The target is the VHS domain of human ADP-ribosylation factor-binding protein GGA3: ATNPSNRQEDWEYIIGFCDQINKELEGPQIAVRLLAHKIQSPQEWEALQALTVLEACMKNCGRRFHNEVGKFRFLNELIKVVSPKYLGDRVSEKVKTKVIELLYSWTMALPEEAKIKDAYHMLKRQGIVQS

We start from this 81-residue minibinder: PLTREQLLALLSEDDDPAAAEAAAESMGGSGPANFVRHILRYDASFWATIPDPAERRRVRRFPRRTRRNIRDRRLRFRGLD

The site is mostly helical. Target residues Tyr13, Phe17, Ile21, Ile30 and Leu34 offer a hydrophobic surface, accompanied by acidic Glu9, Asp19, Glu24 and Glu26 and by a more basic stretch of Arg33, His37 and Lys38. Every structure and outcome here is computed, so experiments might tell a different story.

## Design 1

We begin with two binder mutations, aspartate 43 to glutamate and isoleucine 50 to arginine. Next to the start, this variant is predicted to bind far worse. Binder Asp43 had hydrogen-bonded to target His37, and binder Ile50 had rested against target Arg33; now the binder cannot be placed reliably. Two neighbouring arginines may repel, though either mutation could be responsible. The start remains the current lead.

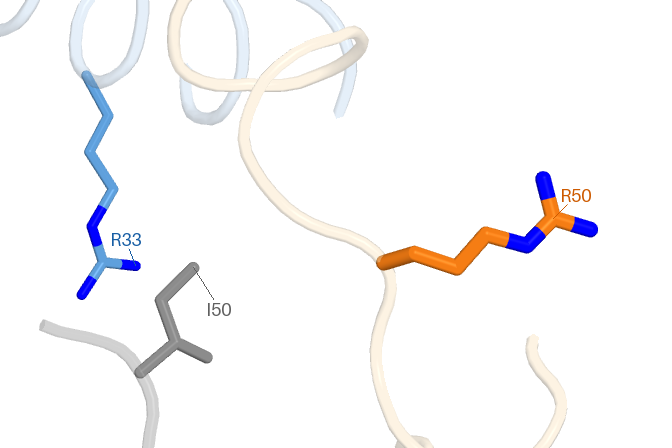
Isoleucine 50 to arginine beside target Arg33, with the old side chain gray, the new one orange and the target blue. Dashes in these pictures mark polar contacts in a single prediction; the description keeps to bonds found in a majority of the models.

## Design 2

Proline 32 to isoleucine gives a stronger predicted binder. The proline, in helix 3, only grazes target Asp10. Isoleucine lies against target Asp10, Ile14, Gln49 and Thr52, and its backbone hydrogen-bonds to that aspartate. Both the added surface and the backbone NH, which proline lacks, plausibly help. This becomes the current lead.

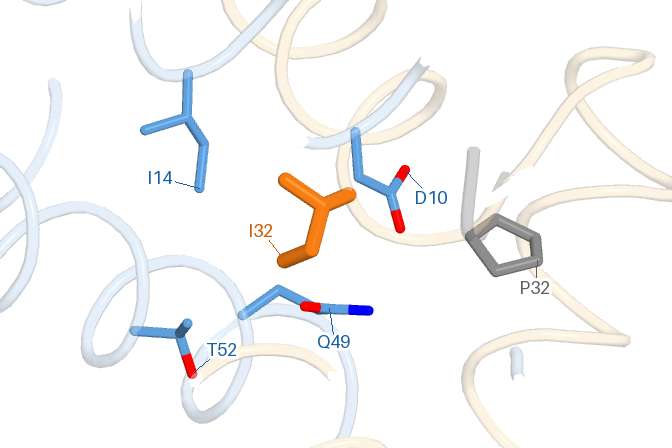
Proline 32 to isoleucine, with target Asp10, Ile14, Gln49 and Thr52.

## Design 3

For leucine 10 to phenylalanine with phenylalanine 46 to tyrosine, the computed outcome is a large loss of binding. In the current lead, binder Leu10 makes no lasting contact, while binder Phe46 nestles against target Arg33, Leu34 and His37. No convincing complex emerges, perhaps because the added hydroxyl fits poorly there, but we cannot separate the mutations.

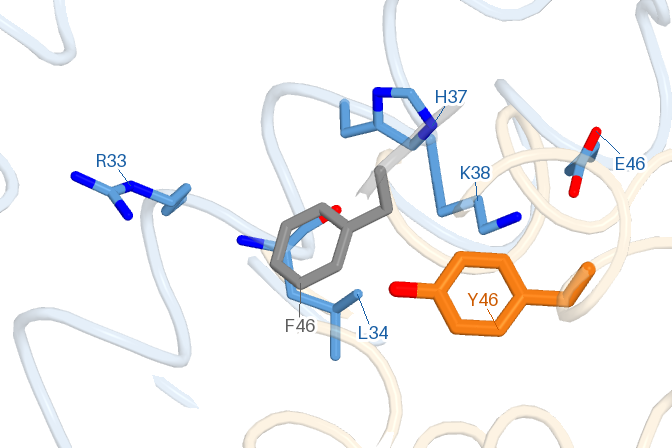
Phenylalanine 46 to tyrosine, near target Arg33, Leu34 and His37.

## Design 4

Now take leucine 2 to histidine and leucine 11 to phenylalanine. Compared with the current lead, this design is predicted to bind better. Binder position 2 lets go of target Lys59 and Asn60, while position 11, in helix 1, trades target Asp10 for Trp11 and Ile15. Those seem more suitable partners for a hydrophobic side chain, although the gain belongs to the pair. We keep both.

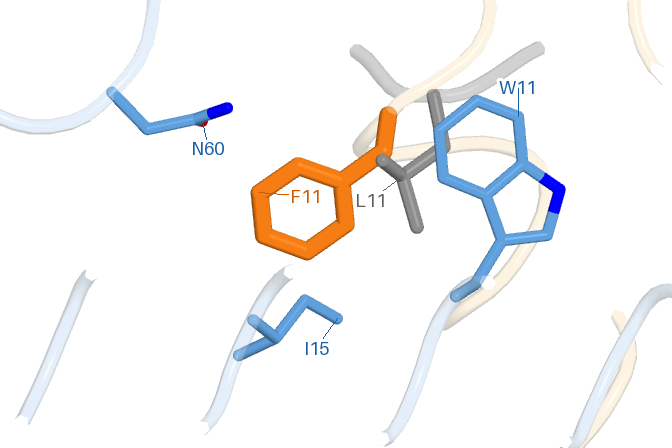
Leucine 11 to phenylalanine, with target Trp11, Ile15 and Asn60.

## Design 5

Phenylalanine 46 to leucine with arginine 58 to methionine leaves a much weaker predicted binder, with no dependable placement. We have removed the ring lying against target Arg33, Leu34 and His37, along with the charge that pairs with target Glu26. Either loss could matter.

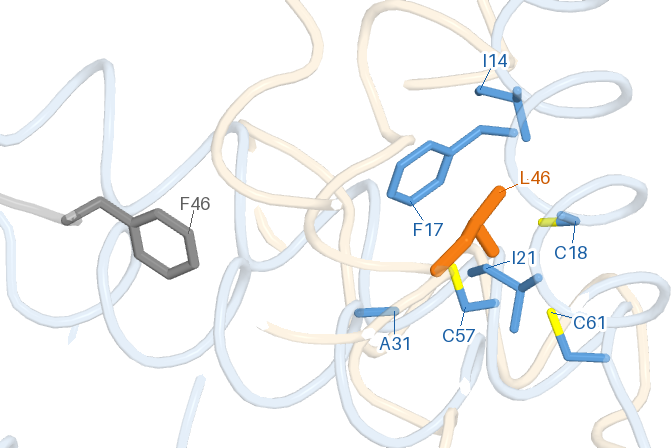
Phenylalanine 46 to leucine, with target residues including Phe17, Ile21 and Ala31.

## Design 6

With arginine 65 to glycine, the modelled outcome is essentially no change in binding. Helix 5 gives up a salt bridge to target Glu24, and the glycine only brushes target Gln20. But binder Arg61 now pairs with that glutamate, which may compensate. The current lead stays.

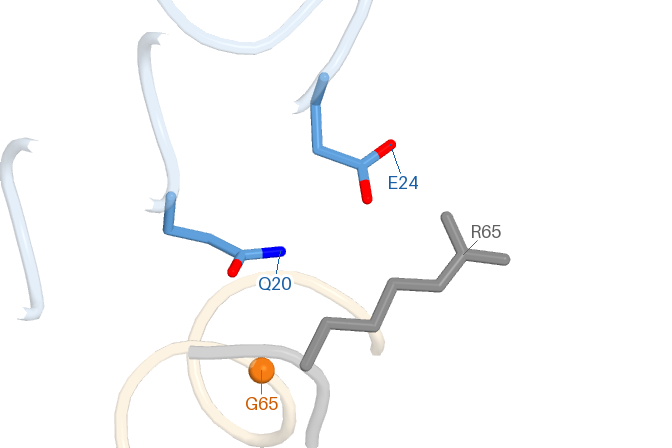
Arginine 65 to glycine, with target Gln20 and Glu24.

## Design 7

Next come leucine 40 to phenylalanine and isoleucine 50 to arginine. Against the current lead, the variant is expected to bind far worse, and its position on the target is uncertain. Binder Leu40 had touched target Phe17, where a ring might be crowded. Binder Arg50 again accompanies a large loss, consistent with repulsion from target Arg33, though we have not seen it alone.

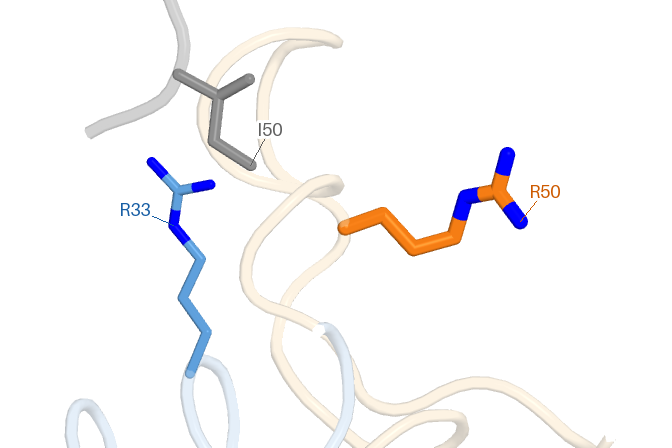
Isoleucine 50 to arginine, beside target Arg33.

## Design 8

Phenylalanine 11 to serine with arginine 58 to phenylalanine makes the binder much weaker in the prediction. The first removes hydrophobic bulk from target Trp11 and Ile15, and the second removes the salt bridge to target Glu26. With no trustworthy structure, both remain suspects.

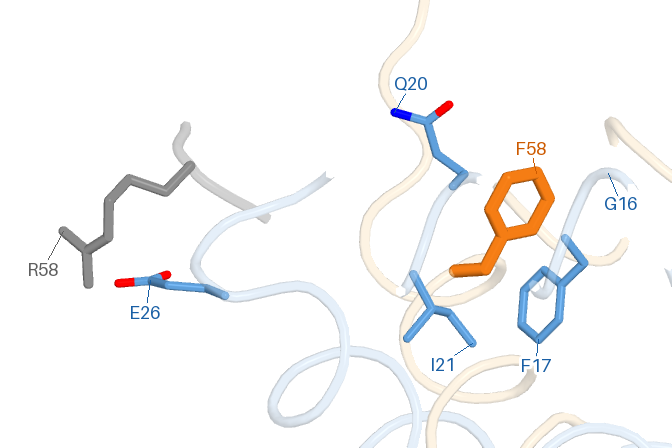
Arginine 58 to phenylalanine, with target Phe17, Gln20 and Glu26.

## Design 9

The predicted result of glutamate 21 to leucine with threonine 49 to aspartate is a steep loss of binding. Binder Glu21 had hardly reached target Thr2, and binder Thr49 had bonded to target Arg33 through its backbone. These contacts do not explain why the variant finds no clear binding arrangement.

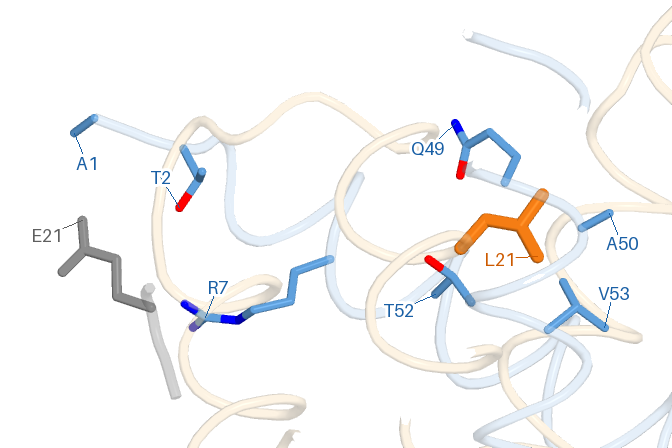
Glutamate 21 to leucine, with target residues including Thr2, Arg7 and Gln49.

## Design 10

Here is aspartate 43 to asparagine, alone. Relative to the current lead, it is predicted to bind far worse, with no reliable placement. This loop aspartate forms a salt bridge with target Lys38, and asparagine is similar in size but neutral, so charge probably matters. Glutamate kept the charge in design 1, but brought extra length and a second mutation.

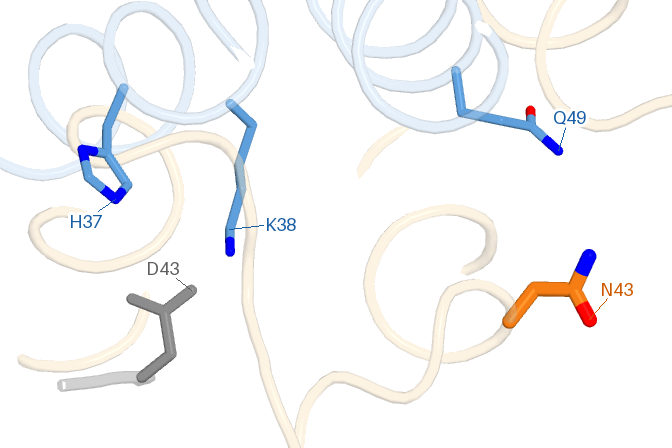
Aspartate 43 to asparagine, with target His37, Lys38 and Gln49.

## Design 11

Serine 30 to phenylalanine with threonine 49 to aspartate yields a weaker predicted binder. Loop position 30 goes from skimming target Gln49 to leaning on target Trp45, and binder Asp49 retains the backbone bond to target Arg33. The contacts offer no clear reason for the loss.

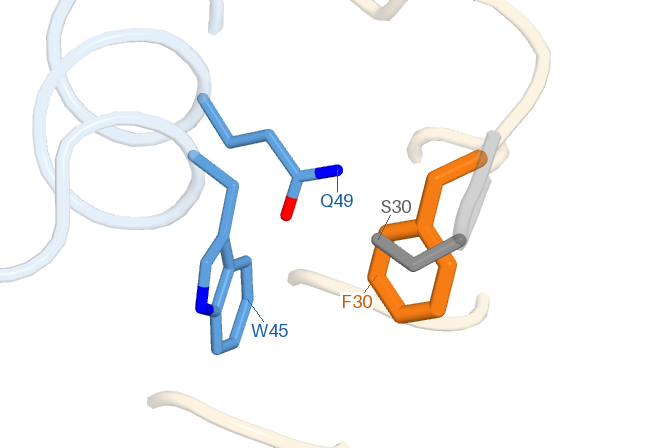
Serine 30 to phenylalanine, with target Trp45 and Gln49.

## Design 12

For asparagine 69 to arginine with arginine 78 to tyrosine, the computed outcome is improved binding. In helix 5, Asn69 had hydrogen-bonded to target Gly16, Asp19 and Lys23. Arginine instead stretches along target Gly16, Asp19 and Gln20, hydrogen-bonding to the glutamine. That packing may outweigh the like charge of nearby target Lys23. Neither residue at binder position 78 holds a steady contact here, but we cannot exclude a contribution. Both mutations go forward.

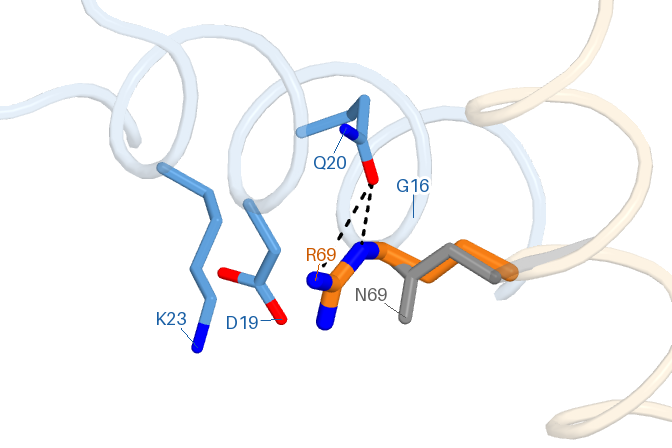
Asparagine 69 to arginine, with target Gly16, Asp19, Gln20 and Lys23.

## Design 13

Consider serine 30 to aspartate and phenylalanine 77 to alanine. Beside the current lead, this design is modelled to bind far worse. Binder Ser30 by now hydrogen-bonds to target Glu9 and Asp10, and binder Phe77 touches target Gln8. Neither replacement keeps hold, and the binder shifts. Repulsion between acids and the missing ring are both plausible causes.

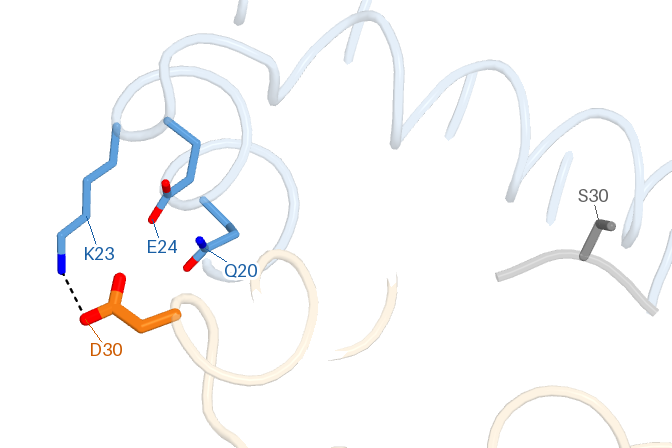
Serine 30 to aspartate, with target Gln20, Lys23 and Glu24.

## Design 14

Phenylalanine 11 to tryptophan with isoleucine 70 to tryptophan leaves predicted binding much weaker. The binder moves: its position 11 leaves target Tyr13, its partner in the current lead, for target Met58, Lys59, Ala109 and Leu110. Binder Ile70 had fitted against target Tyr13 and Gly16, whereas tryptophan scarcely reaches target Gln8 and Glu12. One or both rings may be too large for the original fit.

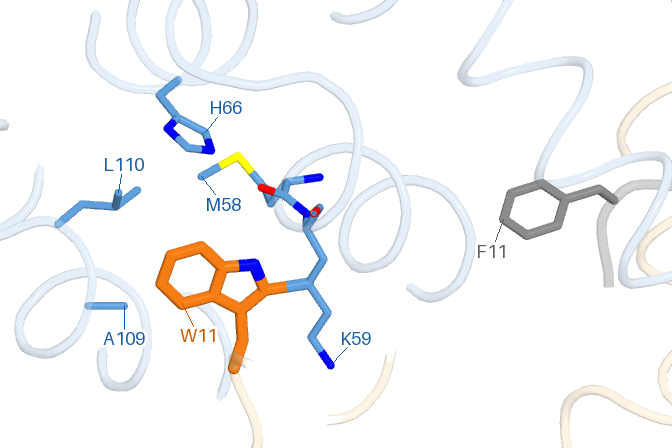
Phenylalanine 11 to tryptophan, with target Met58, Lys59, Ala109 and Leu110.

## Design 15

The predicted effect of tyrosine 42 to proline with arginine 74 to leucine is a gain in binding. Proline preserves the contact with target Leu34 and may stiffen the binder's loop. Leucine stays against target Glu12 but gives up arginine's salt bridge to target Glu9 and hydrogen bond to target Tyr13. Binder His2 now reaches that Glu9, and binder Ile32 touches both vacated partners, perhaps compensating. Neither mutation can take sole credit, and both join the current lead.

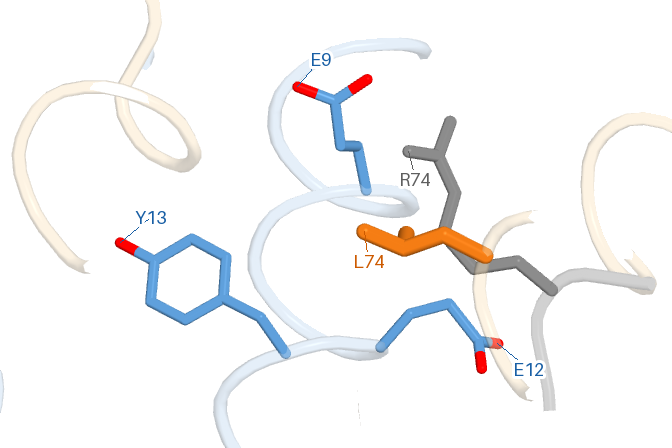
Arginine 74 to leucine, with target Glu9, Glu12 and Tyr13.

## Design 16

We turn to serine 30 to arginine and phenylalanine 46 to lysine. Next to the current lead, the variant is predicted to bind far worse, and no credible complex forms. Binder Ser30 has no persistent contact at this stage. Suspicion therefore leans toward the lysine, which replaces a well-packed ring with positive charge near target Arg33.

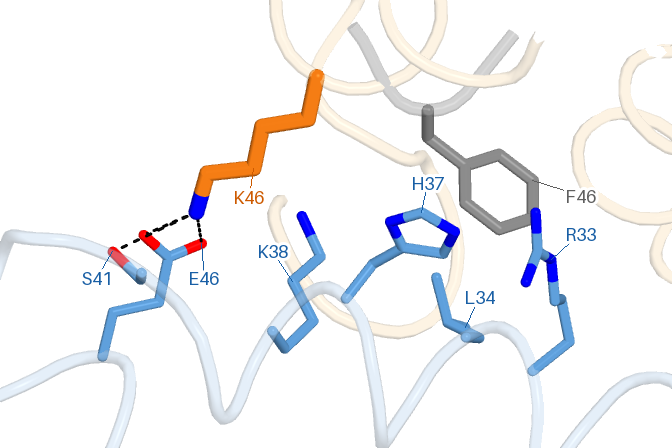
Phenylalanine 46 to lysine, with target Arg33, Leu34 and His37.

## Design 17

Glutamate 13 to aspartate gives about an equally good predicted binder. This loop position has no stable target contact before or after, and the charge is preserved, so a neutral result makes sense. We stay with the current lead.

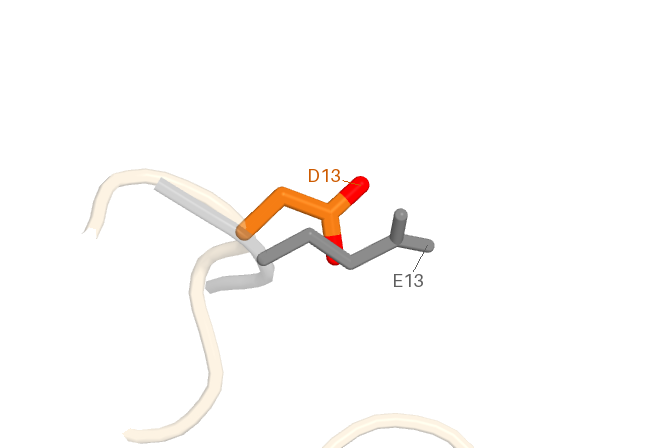
Glutamate 13 to aspartate, with no target residue close enough to draw.

## Design 18

For phenylalanine 46 to arginine with phenylalanine 77 to tyrosine, the modelled outcome is a large drop in binding. The original rings lie against target Arg33, Leu34 and His37, and target Gln8, Glu9 and Glu12, respectively. The variant cannot be positioned with confidence. Lost packing and repulsion at binder position 46 seem likely, though the tyrosine may contribute.

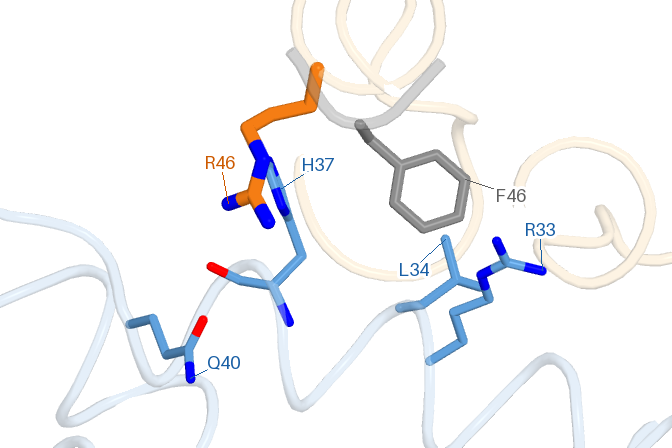
Phenylalanine 46 to arginine, with target Arg33, Leu34, His37 and Gln40.

## Design 19

Now take glycine 31 to alanine and histidine 38 to serine. Compared with the current lead, this design is predicted to bind about equally well. Alanine touches target Gln49 where glycine had made a backbone hydrogen bond. Serine loses histidine's contacts with target Trp45 and Glu46 and only grazes target Lys38. New contacts, such as binder Phe11 against target Tyr13, may offset this. Neither mutation is kept.

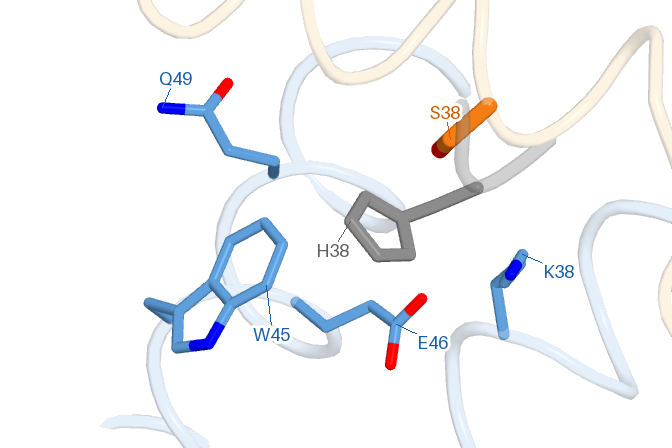
Histidine 38 to serine, with target Lys38, Trp45, Glu46 and Gln49.

## What the predictions favor

The best overall is design 15, predicted to bind far better than the start: PHTREQLLALFSEDDDPAAAEAAAESMGGSGIANFVRHILRPDASFWATIPDPAERRRVRRFPRRTRRRIRDRLLRFYGLD

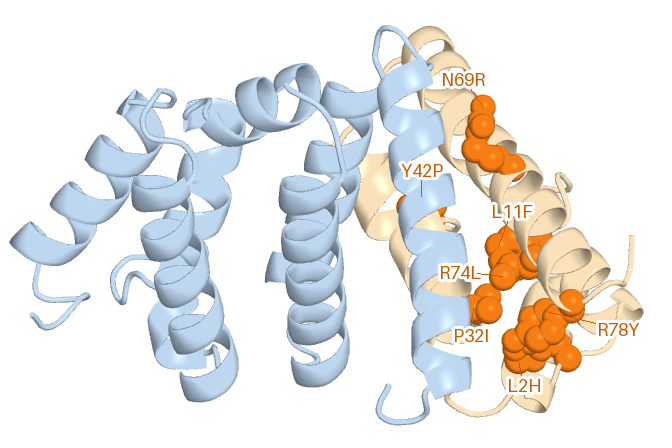
The whole final complex, with the target pale blue, the binder pale orange and side chains that differ from the start as orange spheres.

This binder carries forward His2, Phe11, Ile32, Pro42, Arg69, Leu74 and Tyr78, and its interface is modelled with confidence. Only Ile32 shows its benefit in isolation; the others arrive in pairs.

So what does this target want? The predictions favor a hydrophobic centre, with binder Phe35, Leu40, Phe62 and Ile70 gathered around target Phe17. At the basic stretch, they favor a negative aspartate at binder position 43, facing target His37 and Lys38, and phenylalanine at binder position 46. Every replacement of that ring accompanies a large predicted loss, though always alongside another mutation.

Toward the target's acids, the favored binder places Arg58 at target Glu26, Arg73 at target Glu12 and Asp19, and the long Arg69 along target Asp19 and Gln20. Not every salt bridge seems necessary: binder Arg65 can go at little predicted cost, and nonpolar Ile32 and Leu74 sit against the target's acidic N-terminal region.

The clearest thing to avoid is neutralizing binder Asp43. More tentatively, since the evidence comes from paired mutations, the predictions disfavor positive charge at binder positions 46 and 50, removing Arg58, aspartate at 30 or 49, and the bulk of tryptophan at 11 and 70.